# Side-chain preferences of a nanobody against a bacterial DUF2190 protein

The target was a bacterial DUF2190 domain-containing protein.

Target sequence: MAGSAMTFTEVTYGTIKKIKAAWVSDDATGAVSGTTANYYDGRLIGAVTVPDGSAAPTDNYDIAVNDSDGVDVALGALADRDTMNTEYRAEASMAGVANSKLTIAVTNAGNSKKGALYLYIR

Starting nanobody, numbered sequentially along the chain: QVQLVESGGGLVQAGGSLRLSCAASGRTDSLYQMGWFRQAQGKEREFVATIYLKNDNAYYTNSVKGRFTISRDDATNTVYLQMNSLKPEDTAIYYCAALGRTSPYYEFTEDYINYWGQGTQVTVSS

Modelled complex:
């Protein structure tokens, strides 16, 4: 029926928190979201979007990283992702996070598709 | 600050067609996504179809794929649901729904919808 899922894995290396969100989009809406268990304080210093090798999302799929105030702290840098490529976005396009969980939303990704998002916060 | 007004509902025989319209007015530049839900008597409101306003990509619940088509006219801020090969099971109140760009979840589910229309009745007789 739905089949959507988002699973978080987090590791801290010194001052850098690496957060992986592995996602599967819904079988009807082309979307999936999930919210981190932890609160973060710092700066989003980069992100990596990775389409799945066999169940790749539709081209130009969108990702937003929303704080508790509803602000996309990636500042739109993760919109229009290329289904053919792992893509990197650097800190210059991103914002700070203050005492907030993060809600990752993947949209327009196609039904029952997969990928990963990596966030780096310091 | 967005208003949604549906039209086009009515009574139709099985196998027939109807086209629903949803006109959006107000701060429509704030919208990210529009679509349709339906609620049959005694049932929960269920997702039918949605369209992303950026690129007109459309998504459908399985029971309507191949029969229903969602589209829009960005000049008039109107979204359409063309319903073909209608079945008695399609009988329901159809609600237009919209998500704004400030929605933190961006999922097209009842709990996250920012704006709802008043609904229009579709009745499919056998």
């Amino acid at each position: 029926m739905a089949g959507s899922a988002m699973t978080f894995t987090e590791v801290t290396y010194g001052t850098i928190k690496k957060i992986k969100a592995a996602w599967v989009s819904d079988d009807a809406t082309g979307a999936v979201s999930g919210t981190t268990a932890n609160y973060y304080d710092g700066r989003l210093i980069g992100a990596v979007t990775v389409p799945d090798g066999s169940a790749a999302p539709t081209d130009n799929y969108d990702i937003a990283v929303n704080d508790s105030d509803g602000v996309d702290v990636a500042l739109g840098a993760l919109a229009d992702r290329d289904t053919m490529n792992t893509e990197y976005r650097a800190e210059a396009s991103m914002a700070g996070v203050a005492n907030s969980k993060l809600t990752i939303a993947v949209t327009n990704a196609g039904n029952s598709k997969k990928g990963a998002l990596y966030l780096y916060i310091r | 600050q967005v208003q949604l007004v549906e039209s086009g509902g009515g009574l139709v025989q099985a196998g027939g067609s109807l086209r629903l319209s949803c006109a959006a007015s107000g701060r429509t530049d704030s919208l990210y996504q529009m679509g349709w839900f339906r609620q049959a008597q005694g049932k929960e409101r269920e997702f039918v179809a949605t369209i992303y306003l950026k690129n007109d990509n459309a998504y459908y619940t399985n029971s309507v794929k191949g029969r229903f088509t969602i589209s829009r006219d960005d000049a008039t801020n109107t979204v359409y649901l063309q319903m073909n090969s209608l079945k008695p099971e399609d009988t329901a109140i159809y609600y237009c729904a919209a998500l704004g760009r400030t929605s933190p979840y961006y999922e097209f589910t009842e709990d996250y919808i920012n704006y709802w229309g008043q609904g229009t009745q579709v009745t499919v007789s056998s």

All structures were predicted, and the binding outcomes were computed from their interfaces rather than measured.

## The CDR2 surface

The first mutant changed binder Tyr52 to Thr and Tyr59 to Ser in the starting design, which served as the reference. Tyr52 had packed on target Thr107 and Asn108, hydrogen-bonding to the latter's backbone. Tyr59 had lain against target Thr29, Gly30, Asn108 and Gly110, hydrogen-bonding to the last two. What followed was a large impairment of predicted binding. No reliable pose emerged, perhaps because short hydroxyl side chains could not cover the same surface as the rings.

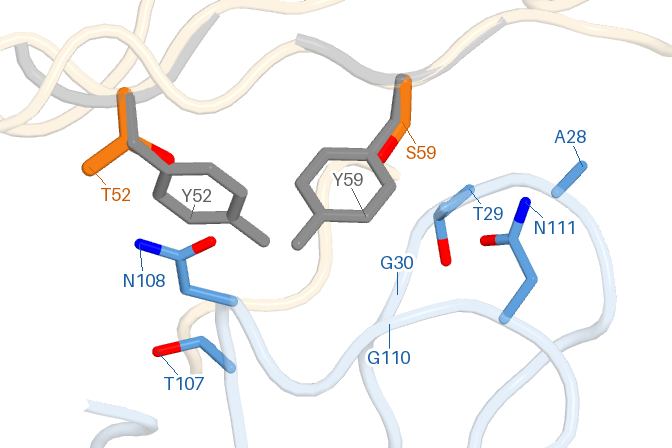
Tyr52 to Thr and Tyr59 to Ser, overlaid on the earlier pose near target Thr29 and Asn108, with old side chains gray, new ones orange and target residues blue. Each close-up shows one of several predicted models, with close polar atoms joined by dashes; a bond that most other predictions lack is treated as absent in the text.

Binder Lys54, which formed salt bridges with target Asp62 and Asp80, was next changed to His. Predicted binding got worse, and the placement became uncertain. Histidine, shorter and mostly neutral, was probably a poor partner for these carboxylates.

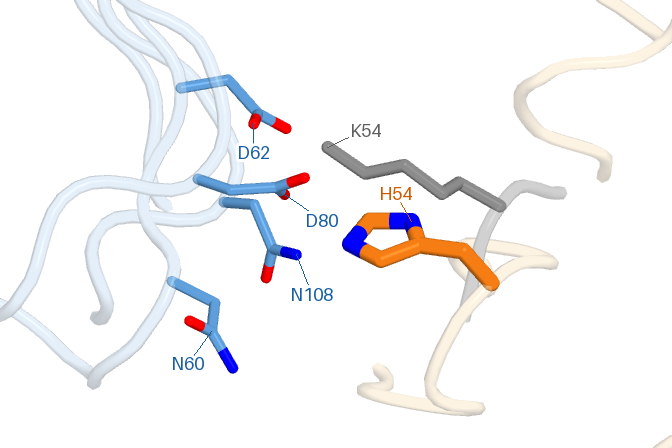
Lys54 to His, with target Asp62 and Asp80.

Changing Tyr52 to Phe and Tyr59 to Gln, at the binder positions flanking target Asn108, was predicted to destabilize the complex severely. No dependable pose was found. Phenylalanine kept a ring and glutamine could still hydrogen-bond, but neither offered both; their separate effects were unresolved.

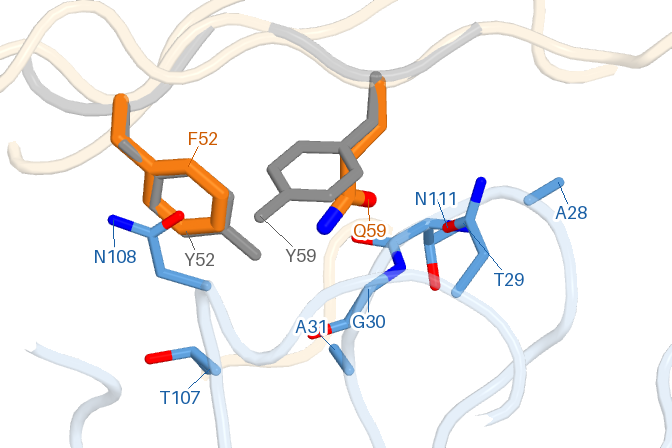
Tyr52 to Phe and Tyr59 to Gln, overlaid on the earlier pose beside target Thr29, Thr107 and Asn108.

## CDR3 and CDR2 along the target's strands and loops

In CDR3, the binder was changed by Tyr106 to Val and Glu107 to Pro. The tyrosine had packed on target Ala64 and Thr107, while the glutamate had touched target Val32 and hydrogen-bonded to Ser33. The predicted result was enhanced binding, and this mutant became the reference. Val106 only grazed target Asn66 and Thr107, and Pro107 rested on target Ala31 and Ser33. Binder Tyr32 lost its hydrogen bonds to target Asp62 and Thr107. Proline may have compensated by stiffening the loop, although neither edit was tested alone.

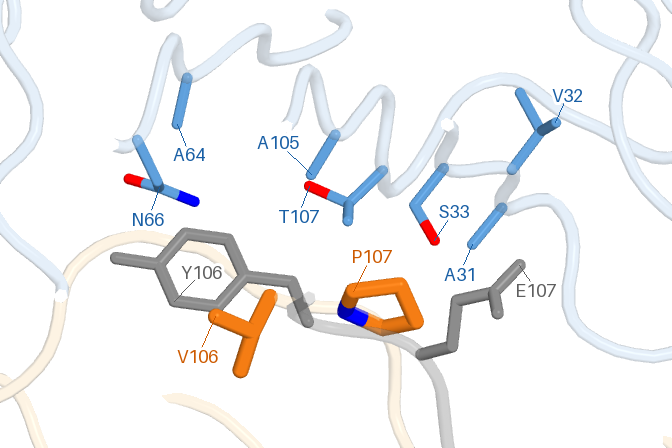
Tyr106 to Val and Glu107 to Pro, with target Ala31, Ser33, Ala64 and Thr107.

The next mutant combined Asn57 to Asp with Pro104 to Glu. These binder residues had, respectively, hydrogen-bonded to target Asn108 and packed on target Asn66. Modelled binding got much worse. Asp57 kept its bond, but Glu104 merely brushed target Asn66 and Gly70, the pose shifted, and binder Tyr60 lost its backbone bond to target Ala28. Added negative charge may have suited this aspartate-rich surface poorly.

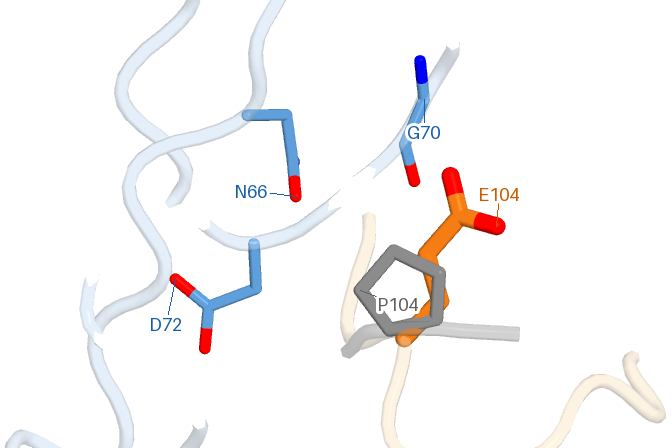
Pro104 to Glu, with target Asn66, Gly70 and Asp72.

Binder Asn55, then in faint contact with target Asn108, was changed to Ser. The edit left the complex's predicted stability essentially unchanged and was not retained. Serine made similarly light contact, suggesting a tolerant position, although the salt bridge from binder Lys54 to target Asp62 disappeared.

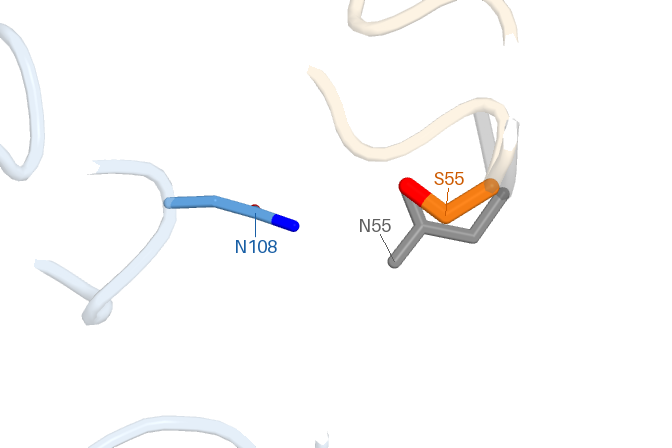
Asn55 to Ser, beside target Asn108.

The binder was then changed by Tyr52 to His and Tyr59 to His. Both tyrosines had gripped target Asn108, with Tyr59 also reaching Asn111. A large predicted impairment followed, with no credible pose. The smaller, more polar rings presumably could not reproduce tyrosine's packing and reach.

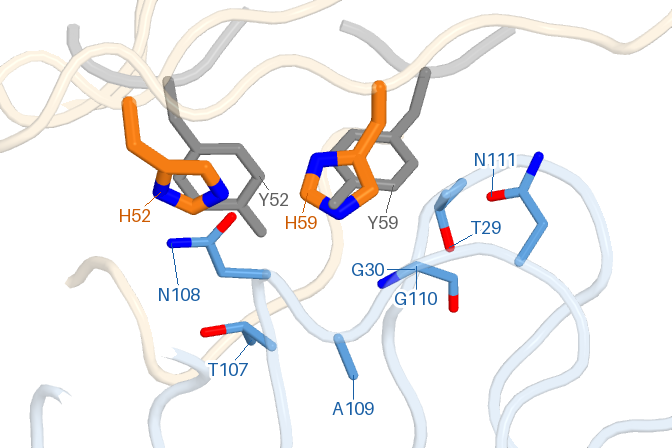
Tyr52 to His and Tyr59 to His, with target Thr29, Asn108 and Gly110.

When binder Tyr105, which packed on target Asp62, was changed to Asn, predicted binding got worse. Asparagine skimmed target Asp62, Ala64, Thr107 and nearby residues without settling on any, suggesting that a broad side chain served better here.

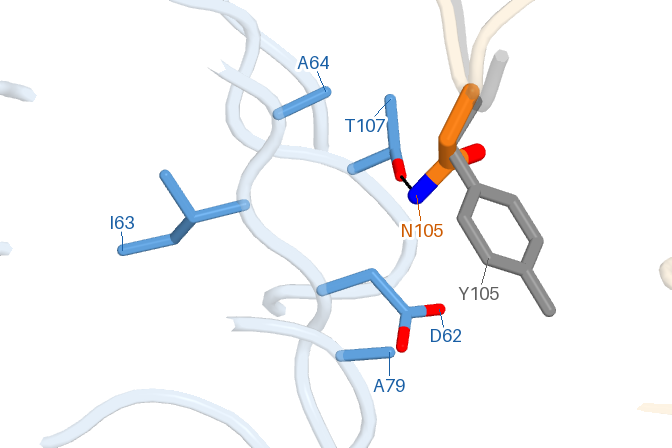
Tyr105 to Asn, with target Asp62, Ala64 and Ala79.

## The flanks of CDR3

Another mutant changed binder Leu99 to Ile and Arg101 to Gly, neither of which had touched the target consistently. Together the edits were predicted to stabilize the complex, and both entered the reference. The new residues also lacked steady contact, but binder Tyr32 regained its hydrogen bonds to target Asp62 and Thr107, while binder Pro104 ceased packing on target Asn66. An indirect change in loop shape was a plausible cause.

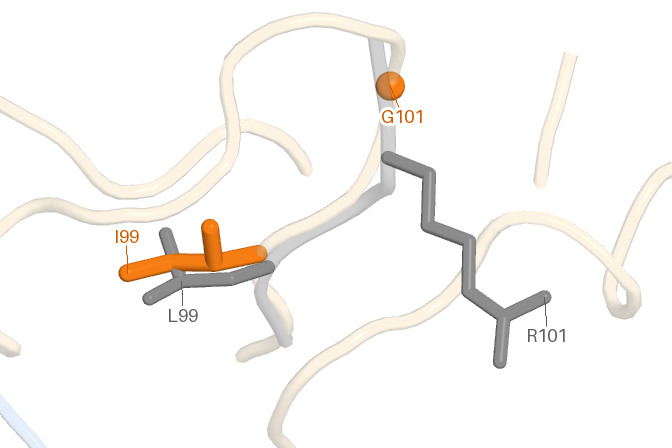
Leu99 to Ile and Arg101 to Gly, with no target residue near enough to draw.

Binder Asn114, likewise without steady target contact, was changed to Asp. There was no net effect on computed binding, so the reference stood. Binder Phe47 gained packing on target Ala28, but the aspartate stayed clear of the target, which probably made its charge tolerable.

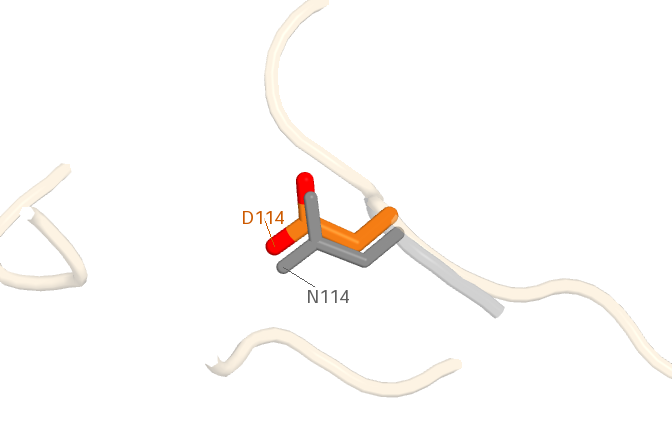
Asn114 to Asp, with no target residue within drawing range.

## The contact loops and neighbouring CDR1

Binder Tyr59, spanning target Thr29 and Gly30 on one side and Asn108, Gly110 and Asn111 on the other, was changed alone to Thr. Predicted binding got far worse, and no trustworthy pose remained. Threonine's hydroxyl probably sat too close to the backbone to substitute for tyrosine's.

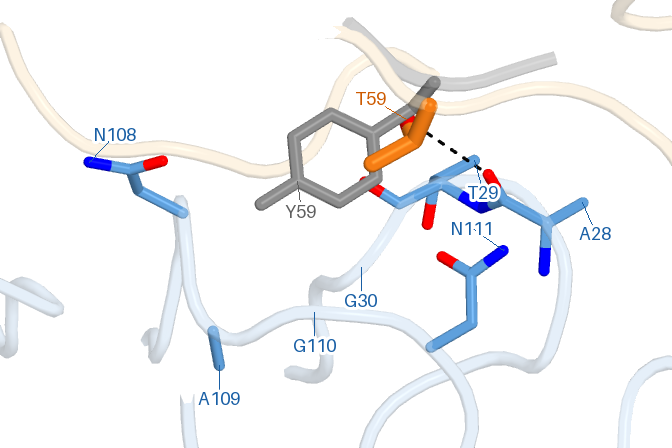
Tyr59 to Thr, with target Thr29, Gly30, Asn108 and Gly110.

Changing the same bridging residue, Tyr59, to Lys greatly destabilized the modelled complex, leaving the binder's position uncertain. Lysine had length but no flat face to lay over the target's glycines, so reach alone appeared insufficient.

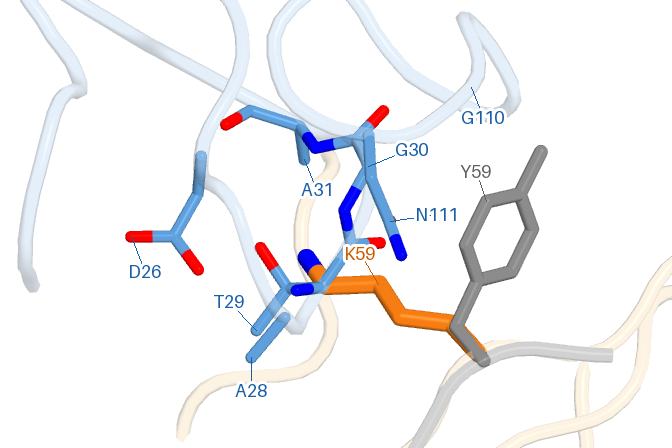
Tyr59 to Lys, overlaid on the earlier pose near target Thr29, Gly30 and Gly110.

The binder was next changed by Val106 to Tyr and Pro107 to Gly. Valine had lightly touched target Asn66, Ala105 and Thr107, and proline had packed on target Ser33. What followed was a severe impairment of predicted binding. Both replacements made only glancing contact, and binder Tyr105 lost its packing on target Ala79, although binder Pro104 gained some on target Gly70. Glycine may have loosened the loop, but the restored tyrosine could also have contributed.

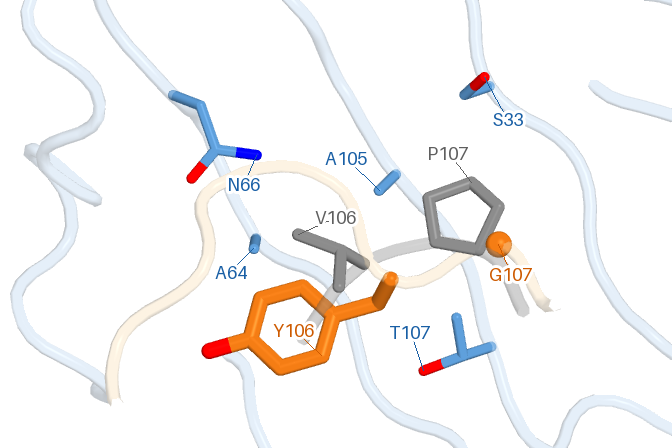
Val106 to Tyr and Pro107 to Gly, with target Ser33, Ala105 and Thr107.

In CDR1, binder Gln33, which had no consistent target contact, was changed to Ser. Predicted binding got better, and the mutant became the reference. Serine made no steady contact either, but binder Pro107 now packed on target Ala31 and Thr107, while binder Tyr52 lost its bond to the target Asn108 backbone. The smaller residue may have let adjacent loops settle differently; the contacts did not establish a cause.

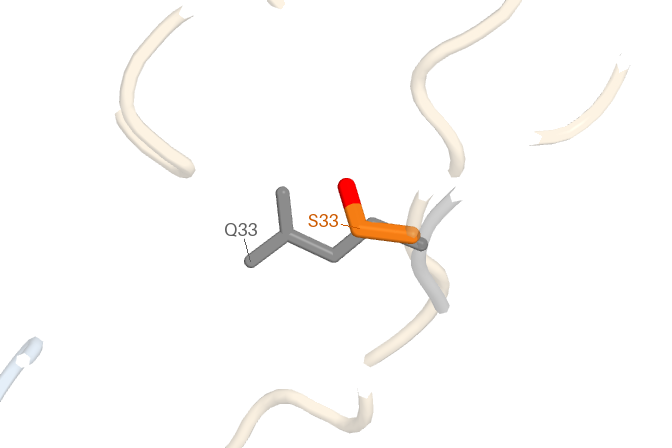
Gln33 to Ser, with no target residue close enough to show.

Binder Tyr59, still packed between target Thr29 and Asn111 and bonded to Asn108 and Gly110, was changed to Arg. This was predicted to destabilize the complex greatly, and no convincing pose resulted. Arginine's planar group, charged and flexibly tethered, apparently could not stand in for the ring.

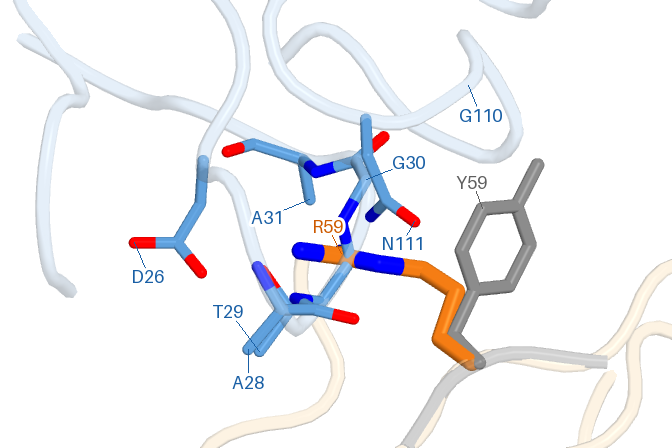
Tyr59 to Arg, overlaid on the earlier pose beside target Thr29, Gly110 and Asn111.

Binder Tyr52, packing on target Thr107 and Asn108, was changed alone to Ser. Computed binding was heavily impaired, and the pose was unresolved. Because the reference already lacked this tyrosine's hydrogen bond, lost ring packing was the likelier explanation.

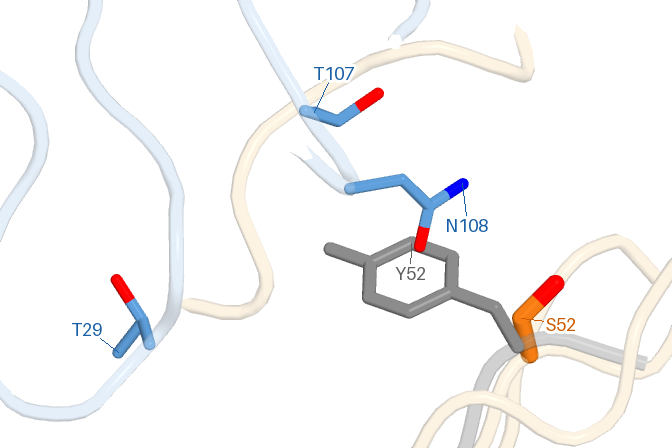
Tyr52 to Ser, with target Thr107 and Asn108.

A further mutant changed binder Tyr105 to Ser and Pro107 to Gly. The tyrosine had rested on target Asp62 and Ala79, the proline on target Ala31 and Thr107. Predicted binding got much worse. Ser105 just reached target Asn66 and Ala105, and Gly107 kept only traces of proline's contacts. Removing both rings probably cost packing and rigidity together.

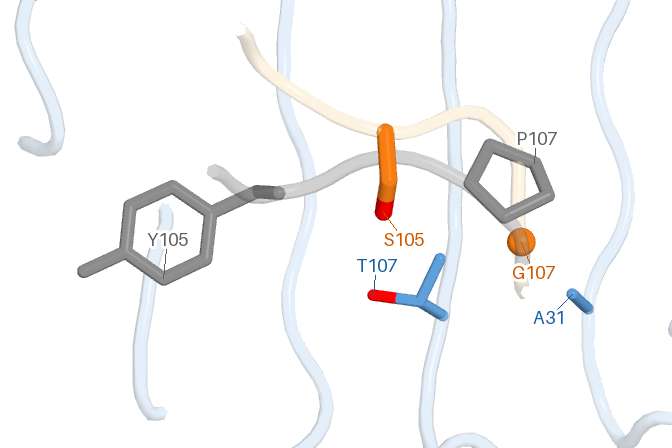
Tyr105 to Ser and Pro107 to Gly near target Ala31 and Thr107, with the earlier binder overlaid on the new pose.

## The interface as a whole

The best design carried Gln33 to Ser, Leu99 to Ile, Arg101 to Gly, Tyr106 to Val and Glu107 to Pro. It was predicted to bind far better than the starting nanobody, with a confidently modelled interface.

Final sequence: QVQLVESGGGLVQAGGSLRLSCAASGRTDSLYSMGWFRQAQGKEREFVATIYLKNDNAYYTNSVKGRFTISRDDATNTVYLQMNSLKPEDTAIYYCAAIGGTSPYVPFTEDYINYWGQGTQVTVSS

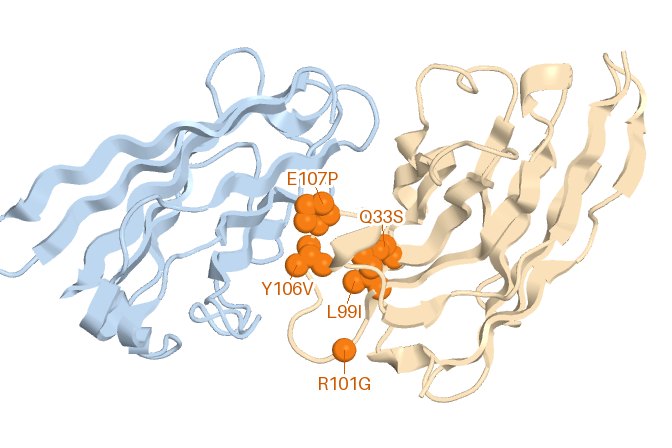
The final complex, with the target pale blue, the binder pale orange and side chains differing from the start as orange spheres.

The predictions favored tyrosines at binder positions 52 and 59, flanking target Asn108, with Tyr59 also covering target Thr29, Gly30 and Gly110. They favored a long cation, Lys54, against target Asp62 and Asp80, and the broad ring of Tyr105 over target Asp62 and Ala79. Binder Tyr32 added hydrogen bonds to target Asp62 and Thr107, although it was never edited.

In CDR3, the preferred arrangement paired compact Val106 with rigid Pro107, the latter against target Ala31 and Thr107. Away from direct contact, the models favored a small residue at binder position 33 and Ile99 together with Gly101, while Ser55 and Asp114 were tolerated. They argued against replacing either of the tyrosines at 52 and 59, putting histidine at 54, shrinking 105, or adding acids at 57 and 104 together. Glycine at 107 also fared poorly, though it was only tested alongside other edits.